The target was a bacterial antitoxin, or possibly one domain of it.

Target sequence: MMNNFYYWLQRELEQELSKVYKKIHRTAIFRDRFYIWFLNNEDSISIPLNVMKSIYDNGKSIKELSSLIDDAYLARIKK

Starting nanobody, numbered sequentially along the chain: QVQLVESGGGLVQPGGSLRLSCAASGFTFSDYRMGWFRQDPGKEREFVAALSSSGGAAAYADSVKGRFTISRDNAKNTLYLQMNNPKPEDTAVYYCARYKYYGDPRDPDGVAYWGQGTQVTVSS

Structure prediction before any mutation:
């Protein structure tokens, strides 16, 4: 059985995020980062797992997670 | 009810500056990516800039990079566009935008709410 943090990342999180974003195409964990692909964008964004763990430990705030995702996405569009 | 009210438009000389404001109400402003678009009559709305909900990351159209700066004050529920060194081709109606999802910010189909617009005219 995966621990509760990994269960949240792999099973629960997509449902929570879909309330705010277009349908998430997929997610993955690779080299200490959590990756998210969106259906209308071929590029992934990624967030360090330790940052995801902090969000998990601090009540799984969708607001905090959405802010991090948005910051990462806009940074890839180039300033 | 969601409202976005732009202000600060007007006539500006090339090389001058102008700051647009968008007062937001009816929603939790700090939760949303916001943006600016502009439109000439008979044309589609053109992306100008977008700013993340925190204000920590911004994206700009190539035509305005280095001249315009998007910012927000989440305590005042206000979005800004600082327009430095405006050019005649920047003449347009400028619209404040609240996004419905956080895909590509340049796609107007991602916008849920638009303001009424404010006219900016850069003298020739």
């Amino acid at each position: 059985m995966m621990n509760n943090f990994y269960y949240w990342l792999q099973r629960e999180l997509e449902q929570e995020l879909s309330k705010v974003y277009k349908k998430i195409h997929r997610t993955a964990i690779f080299r200490d980062r959590f990756y998210i692909w969106f259906l209308n964008n071929e590029d992934s964004i990624s967030i360090p797992l330790n940052v995801m763990k902090s969000i998990y430990d601090n009540g799984k705030s969708i607001k905090e997670l959405s802010s991090l995702i948005d910051d990462a996405y806009l940074a890839r569009i180039k300033k | 009810q969601v409202q976005l009210v732009e202000s600060g438009g007007g006539l500006v000389q090339p090389g001058g500056s102008l700051r647009l404001s968008c007062a937001a109400s009816g929603f939790t402003f700090s939760d949303y990516r916001m943006g600016w678009f502009r439109q000439d009559p008979g044309k589609e709305r053109e992306f100008v800039a977008a700013l993340s909900s925190s204000g920590g990351a911004a994206a700009y159209a190539d035509s305005v990079k280095g001249r315009f700066t998007i910012s927000r004050d989440n305590a005042k529920n206000t979005l800004y566009l600082q327009m430095n060194n405006p050019k005649p081709e920047d003449t347009a109606v400028y619209y404040c935008a609240r996004y419905k999802y956080y895909g590509d910010p340049r796609d107007p189909d991602g916008v849920a709410y638009w303001g009424q617009g404010t006219q900016v005219t850069v003298s020739s």

All structures and effects on binding described here were computed rather than measured.

Computed scoring placed the replacement S54Y, in the nanobody's CDR2, below the starting design, which remained the incumbent. S54 had hydrogen bonded to D71 on a target helix, whereas the tyrosine variant could not be placed reliably on the target. Losing that bond with nothing to compensate may have been the cause.

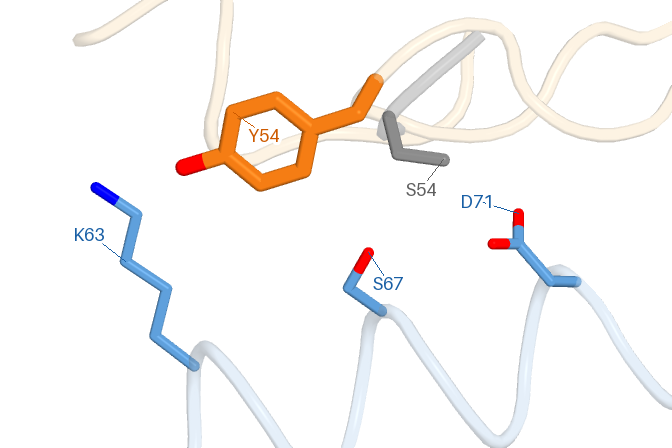
S54Y near target K63, S67 and D71, with the old side chain in gray, the new in orange and target residues in blue. Throughout, dashed lines are the polar contacts of just the one model drawn; some don't hold up in repeat predictions, and the text doesn't count them.

If tested, G56D in CDR2 was expected to come out behind the incumbent. The glycine had only grazed target D71, and with aspartate the binding geometry became uncertain. Repulsion between neighbouring carboxylates was a plausible reason.

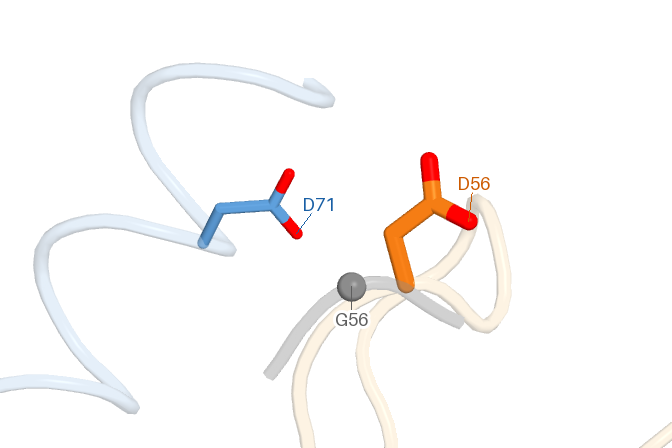
G56D beside target D71.

The CDR2 variant S53D was predicted to bind about as well as the incumbent and was not retained. Aspartate preserved the backbone hydrogen bond to target D70 and added packing and a hydrogen bond with target S67. It also brought negative charge close to target D70 and D71, which may have cancelled the gain.

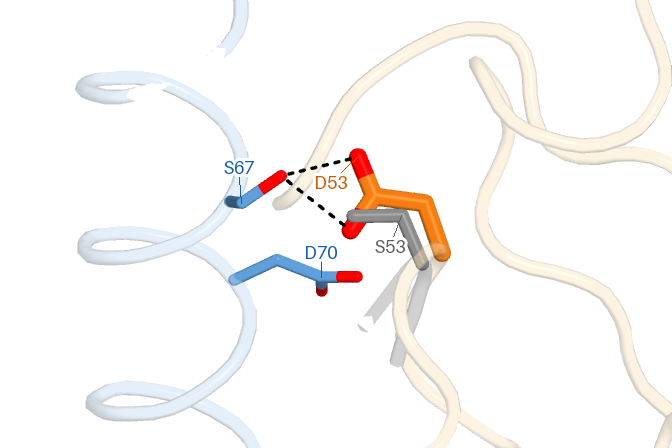
S53D with target S67 and D70.

With S52A and S53N in CDR2 and Y101D in CDR3, predicted affinity decreased. S52 had packed against target D70 and D71 and hydrogen bonded to the latter, S53 had bonded to D70, and Y101 had rested on the target loop residues Y21 and K22. No dependable arrangement emerged for the variant, and the loss could not be assigned to any one replacement.

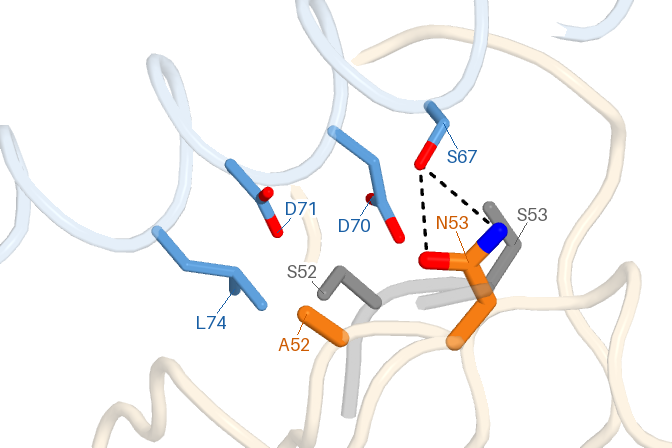
S52A and S53N near target S67, D70, D71 and L74.

The calculation put S53T alone roughly level with the incumbent, which stayed. Threonine kept the backbone bond to target D70, as suited a contact that needed no particular side chain. Elsewhere, framework K65 gained a hydrogen bond to the backbone of target K78, while binder D104 lost its backbone bond to target Y73.

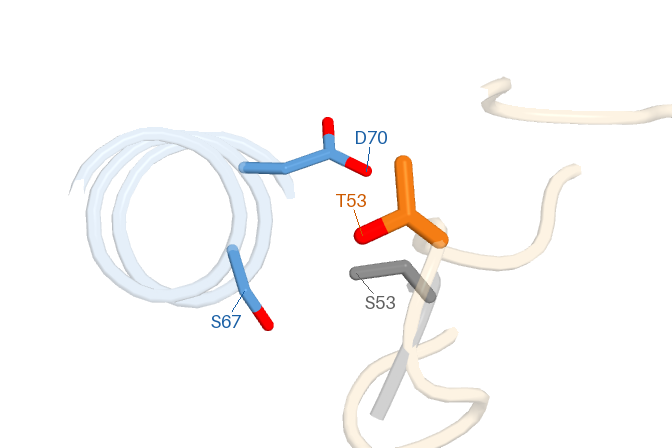
S53T with target S67 and D70.

K100R, in CDR3, was expected to finish about even with the incumbent and was set aside. Lysine and arginine each merely brushed target V20, so exchanging one positive side chain for another altered little.

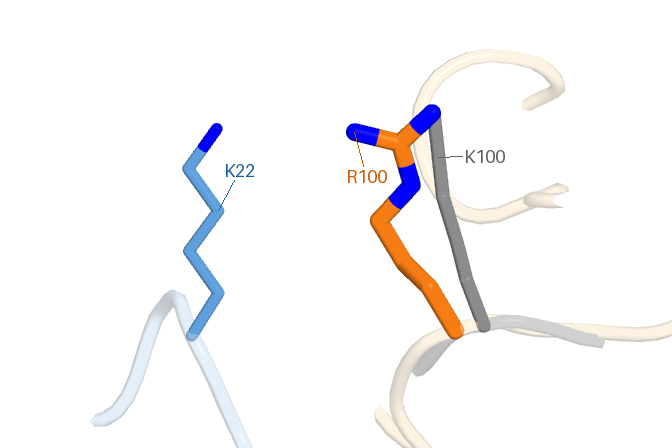
K100R near target K22.

The variant combining S54R and G56R in CDR2 with Y102R in CDR3 was a better predicted binder and became the incumbent. R54 traded the serine's bond to target D71 for a salt bridge with E64 and packing on S67. R56, where glycine had offered almost nothing, formed salt bridges with target E64 and D71 and a hydrogen bond to S67.

R102 retained the tyrosine's packing on target V20, Y21 and D70, adding a backbone-to-backbone hydrogen bond with V20 and bonds to the side chain and backbone of S66. Long, positive hydrogen bond donors appeared to suit this acidic helix, although the three contributions were not separated.

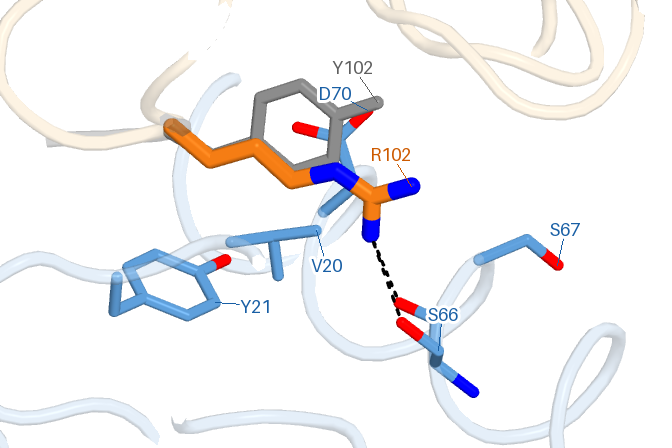
Y102R among target V20, Y21, S66, S67 and D70.

As a result of D104R in CDR3, modelled affinity fell. The aspartate had scarcely reached target Y73, and arginine found no lasting partner. Binder R33, A57 and A59 gained packing on target Y73 or L74, but binder D31, Y101 and R102 lost theirs on target K63, K22 and V20, respectively. The cost seemed to lie in this rearrangement.

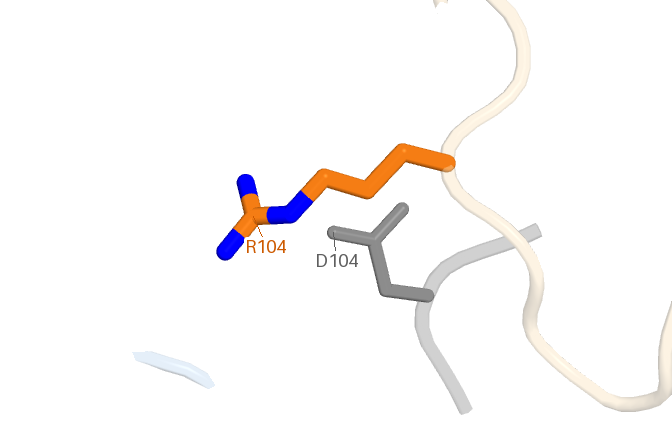
D104R, with no target residue close enough to be drawn.

Computed scoring ranked R102W beneath the incumbent. Tryptophan still lay against target Y21 and D70, but the packing on V20 and the hydrogen bonds to V20 and S66 disappeared. A large ring apparently could not substitute for arginine's flexible reach and multiple donors.

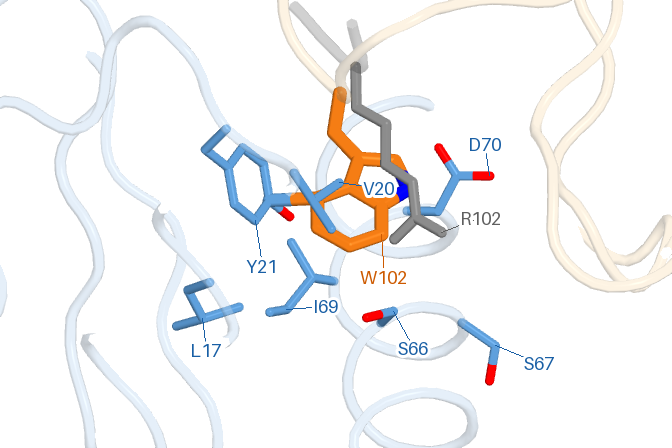
R102W near target V20, Y21, S66 and D70.

In a test, R33L in CDR1 was expected to roughly match the incumbent, and it was not adopted. Leucine kept the packing on target L74 but gave up the salt bridge with D70. Binder R106 gained contact with target I77, while binder S53 and R102 lost hydrogen bonds to target D70 and the S66 backbone. The contacts did not explain why these losses cost so little.

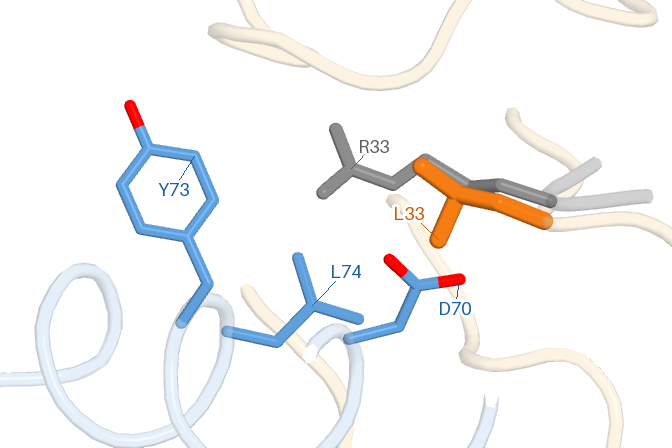
R33L with target D70, Y73 and L74.

The S52E variant was predicted to be a far worse binder than the incumbent. Serine had fitted against target D70 and D71, hydrogen bonding to D71, and glutamate left no trustworthy model of the complex. A longer, negative side chain probably both crowded and repelled this acidic pair.

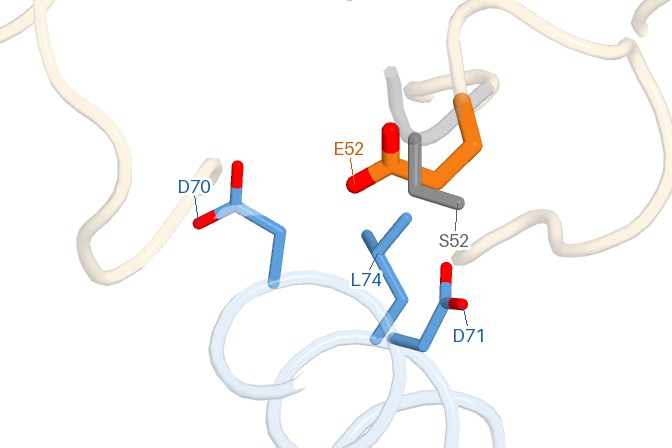
S52E near target D70, D71 and L74.

With R54Y, K100S and R102K together, computed affinity declined. Y54 kept the packing on target S67 without the salt bridge to E64, and S100 remained as marginal as the lysine. K102 packed on target Y21 and D70 but, like tryptophan, lost the bonds to V20 and S66. This hinted that positive charge alone was insufficient at 102, although the accompanying replacements left the point open.

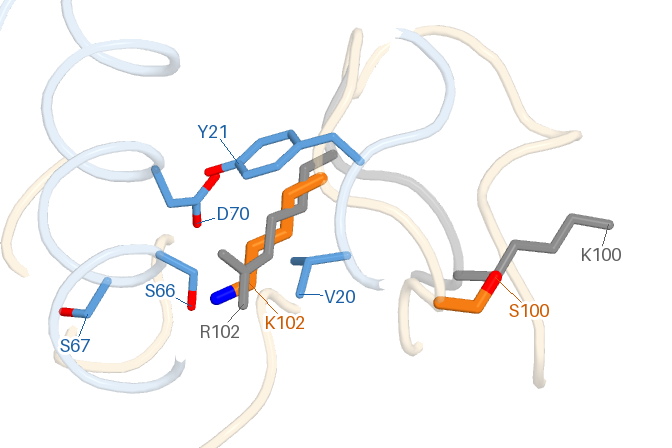
R102K and K100S near target V20, Y21, S66 and D70.

The calculation placed G103E, in CDR3, above the incumbent, and it was carried forward. Glycine had made only glancing contact with target Y21 and Y73. Glutamate packed on Y21 and K22, hydrogen bonded to the K22 backbone, and used its own backbone to bond with Y73. This hold on the target loop seemingly outweighed the loss of binder D31's salt bridge with target K63 and binder S53's bond to target D70.

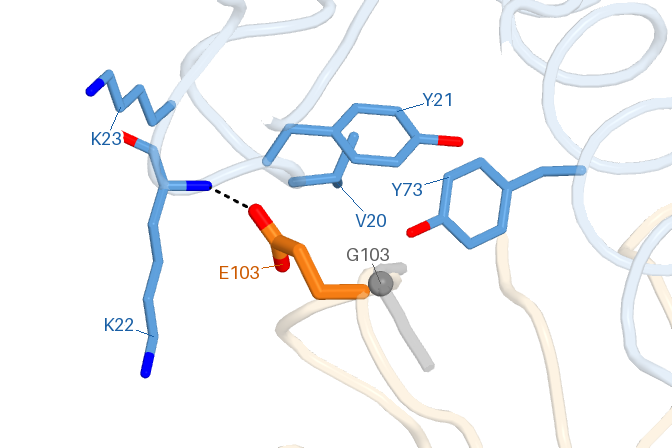
G103E with target Y21, K22, K23 and Y73.

D104R, now made alongside E103, was expected to come out ahead of the incumbent and took its place. Aspartate had held no persistent contact, whereas arginine packed on target L39 and K79. Binder D31 and S53 recovered their lost interactions, and binder A50 gained packing on target L74. Only E103 distinguished this variant from the earlier, unfavorable D104R, suggesting that the glutamate positioned the loop, or balanced its charge, so that arginine could be useful.

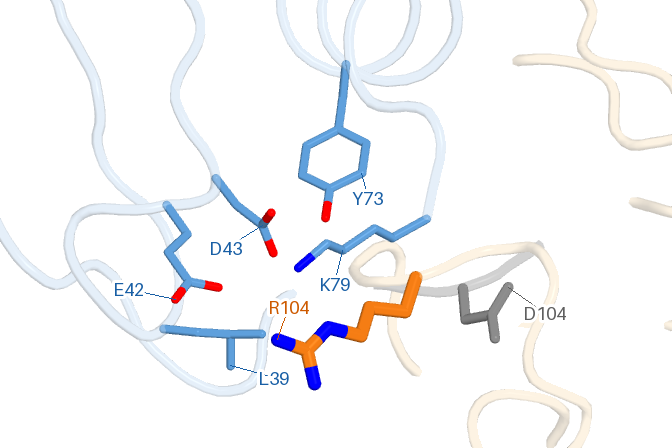
D104R near target L39, E42, D43, Y73 and K79.

On its own, R54Y gave about as good a predicted binder as the incumbent, so arginine stayed. By this stage R54 only packed on target S67, and tyrosine did the same. Tyrosine had been unfavorable here in the starting design, but R56 now engaged target D71, perhaps making the serine's original bond unnecessary.

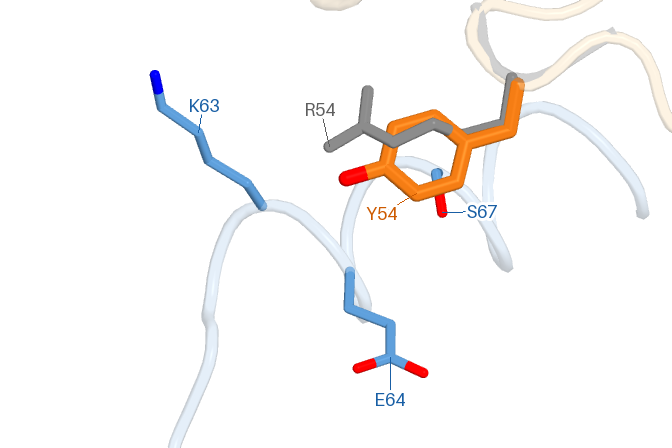
R54Y with target K63, E64 and S67.

As a result of S53T, A57G and R104N, predicted affinity dropped. T53 kept its backbone bond to target D70 and added a hydrogen bond to S67, but G57 and N104 largely surrendered the packing on target D71 and on L39 and K79, respectively. Binder R102 also lost a salt bridge with target D70, and binder R106 its packing on target K78. Since S53T had been neutral earlier, the two shortened side chains were the likelier causes.

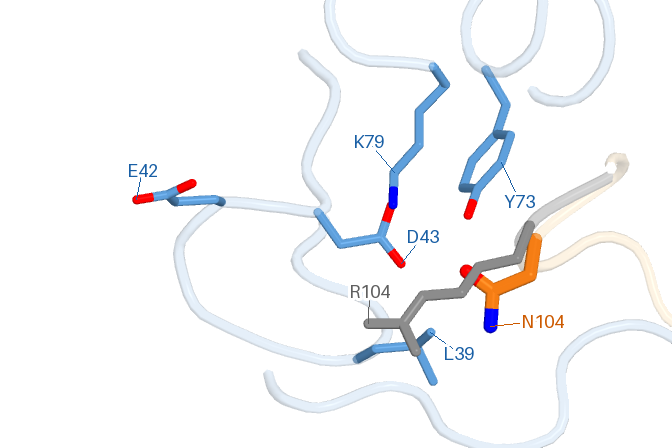
R104N near target L39, E42, D43, Y73 and K79.

Computed scoring put the combination of L51F and R54G in CDR2 with Y101N in CDR3 below the incumbent. Position 51 remained at the fringe of target L74, and G54 exchanged packing on target S67 for a backbone hydrogen bond. N101 kept contact with target K22 but lost Y21, while binder S53 gained a bond to target D70. Reduced packing may have been responsible, though no replacement was isolated.

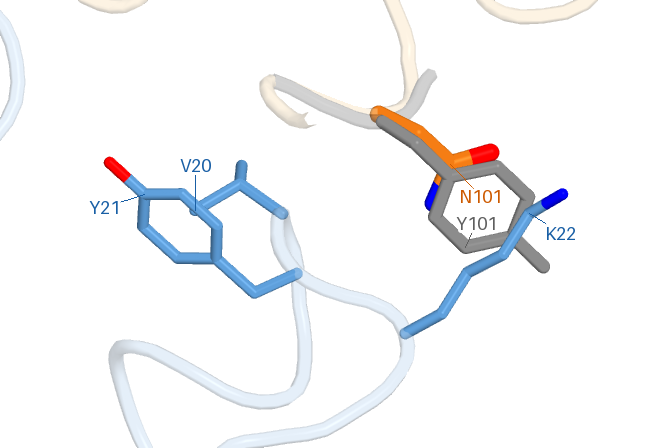
Y101N with target V20, Y21 and K22.

The best design carried S54R, G56R, Y102R, G103E and D104R. It was predicted to bind far better than the starting nanobody, with a confidently modelled interface.

Final sequence: QVQLVESGGGLVQPGGSLRLSCAASGFTFSDYRMGWFRQDPGKEREFVAALSSRGRAAAYADSVKGRFTISRDNAKNTLYLQMNNPKPEDTAVYYCARYKYRERPRDPDGVAYWGQGTQVTVSS

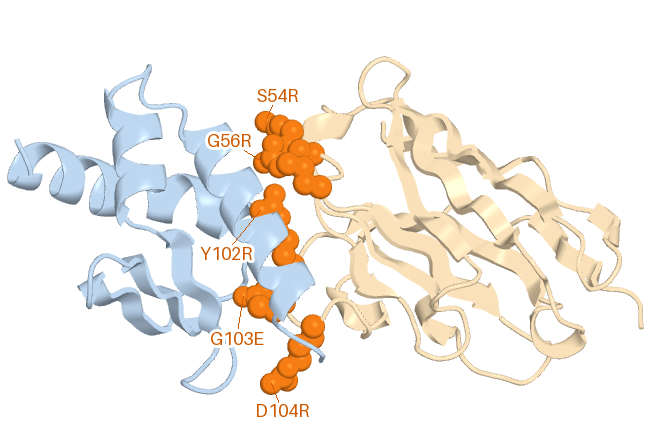
The final complex, with the target in pale blue, the binder in pale orange and side chains differing from the start as orange spheres.

Along the target's acidic helix, the predictions favored hydrogen bond donors and positive charge: a small serine at binder position 52 against D70 and D71, arginine at 56 spanning E64 and D71, and arginine at 102 linking S66 and D70 to V20. At the target's loops they favored glutamate at binder position 103, bonding to the backbone of K22 and K23, and arginine at 104 against L39 and K79, but the latter only with E103 present. Y101 and A57 supplied packing that seemed worth keeping, although neither was varied alone.

Binder positions 33, 53 and 100 tolerated the single replacements tried, and 54 accepted arginine or tyrosine in the final setting. The changes to avoid, according to the predictions, were an acidic side chain at 56 or especially 52, tryptophan in place of R102, and removal of the S54 bond to target D71 without a compensating contact.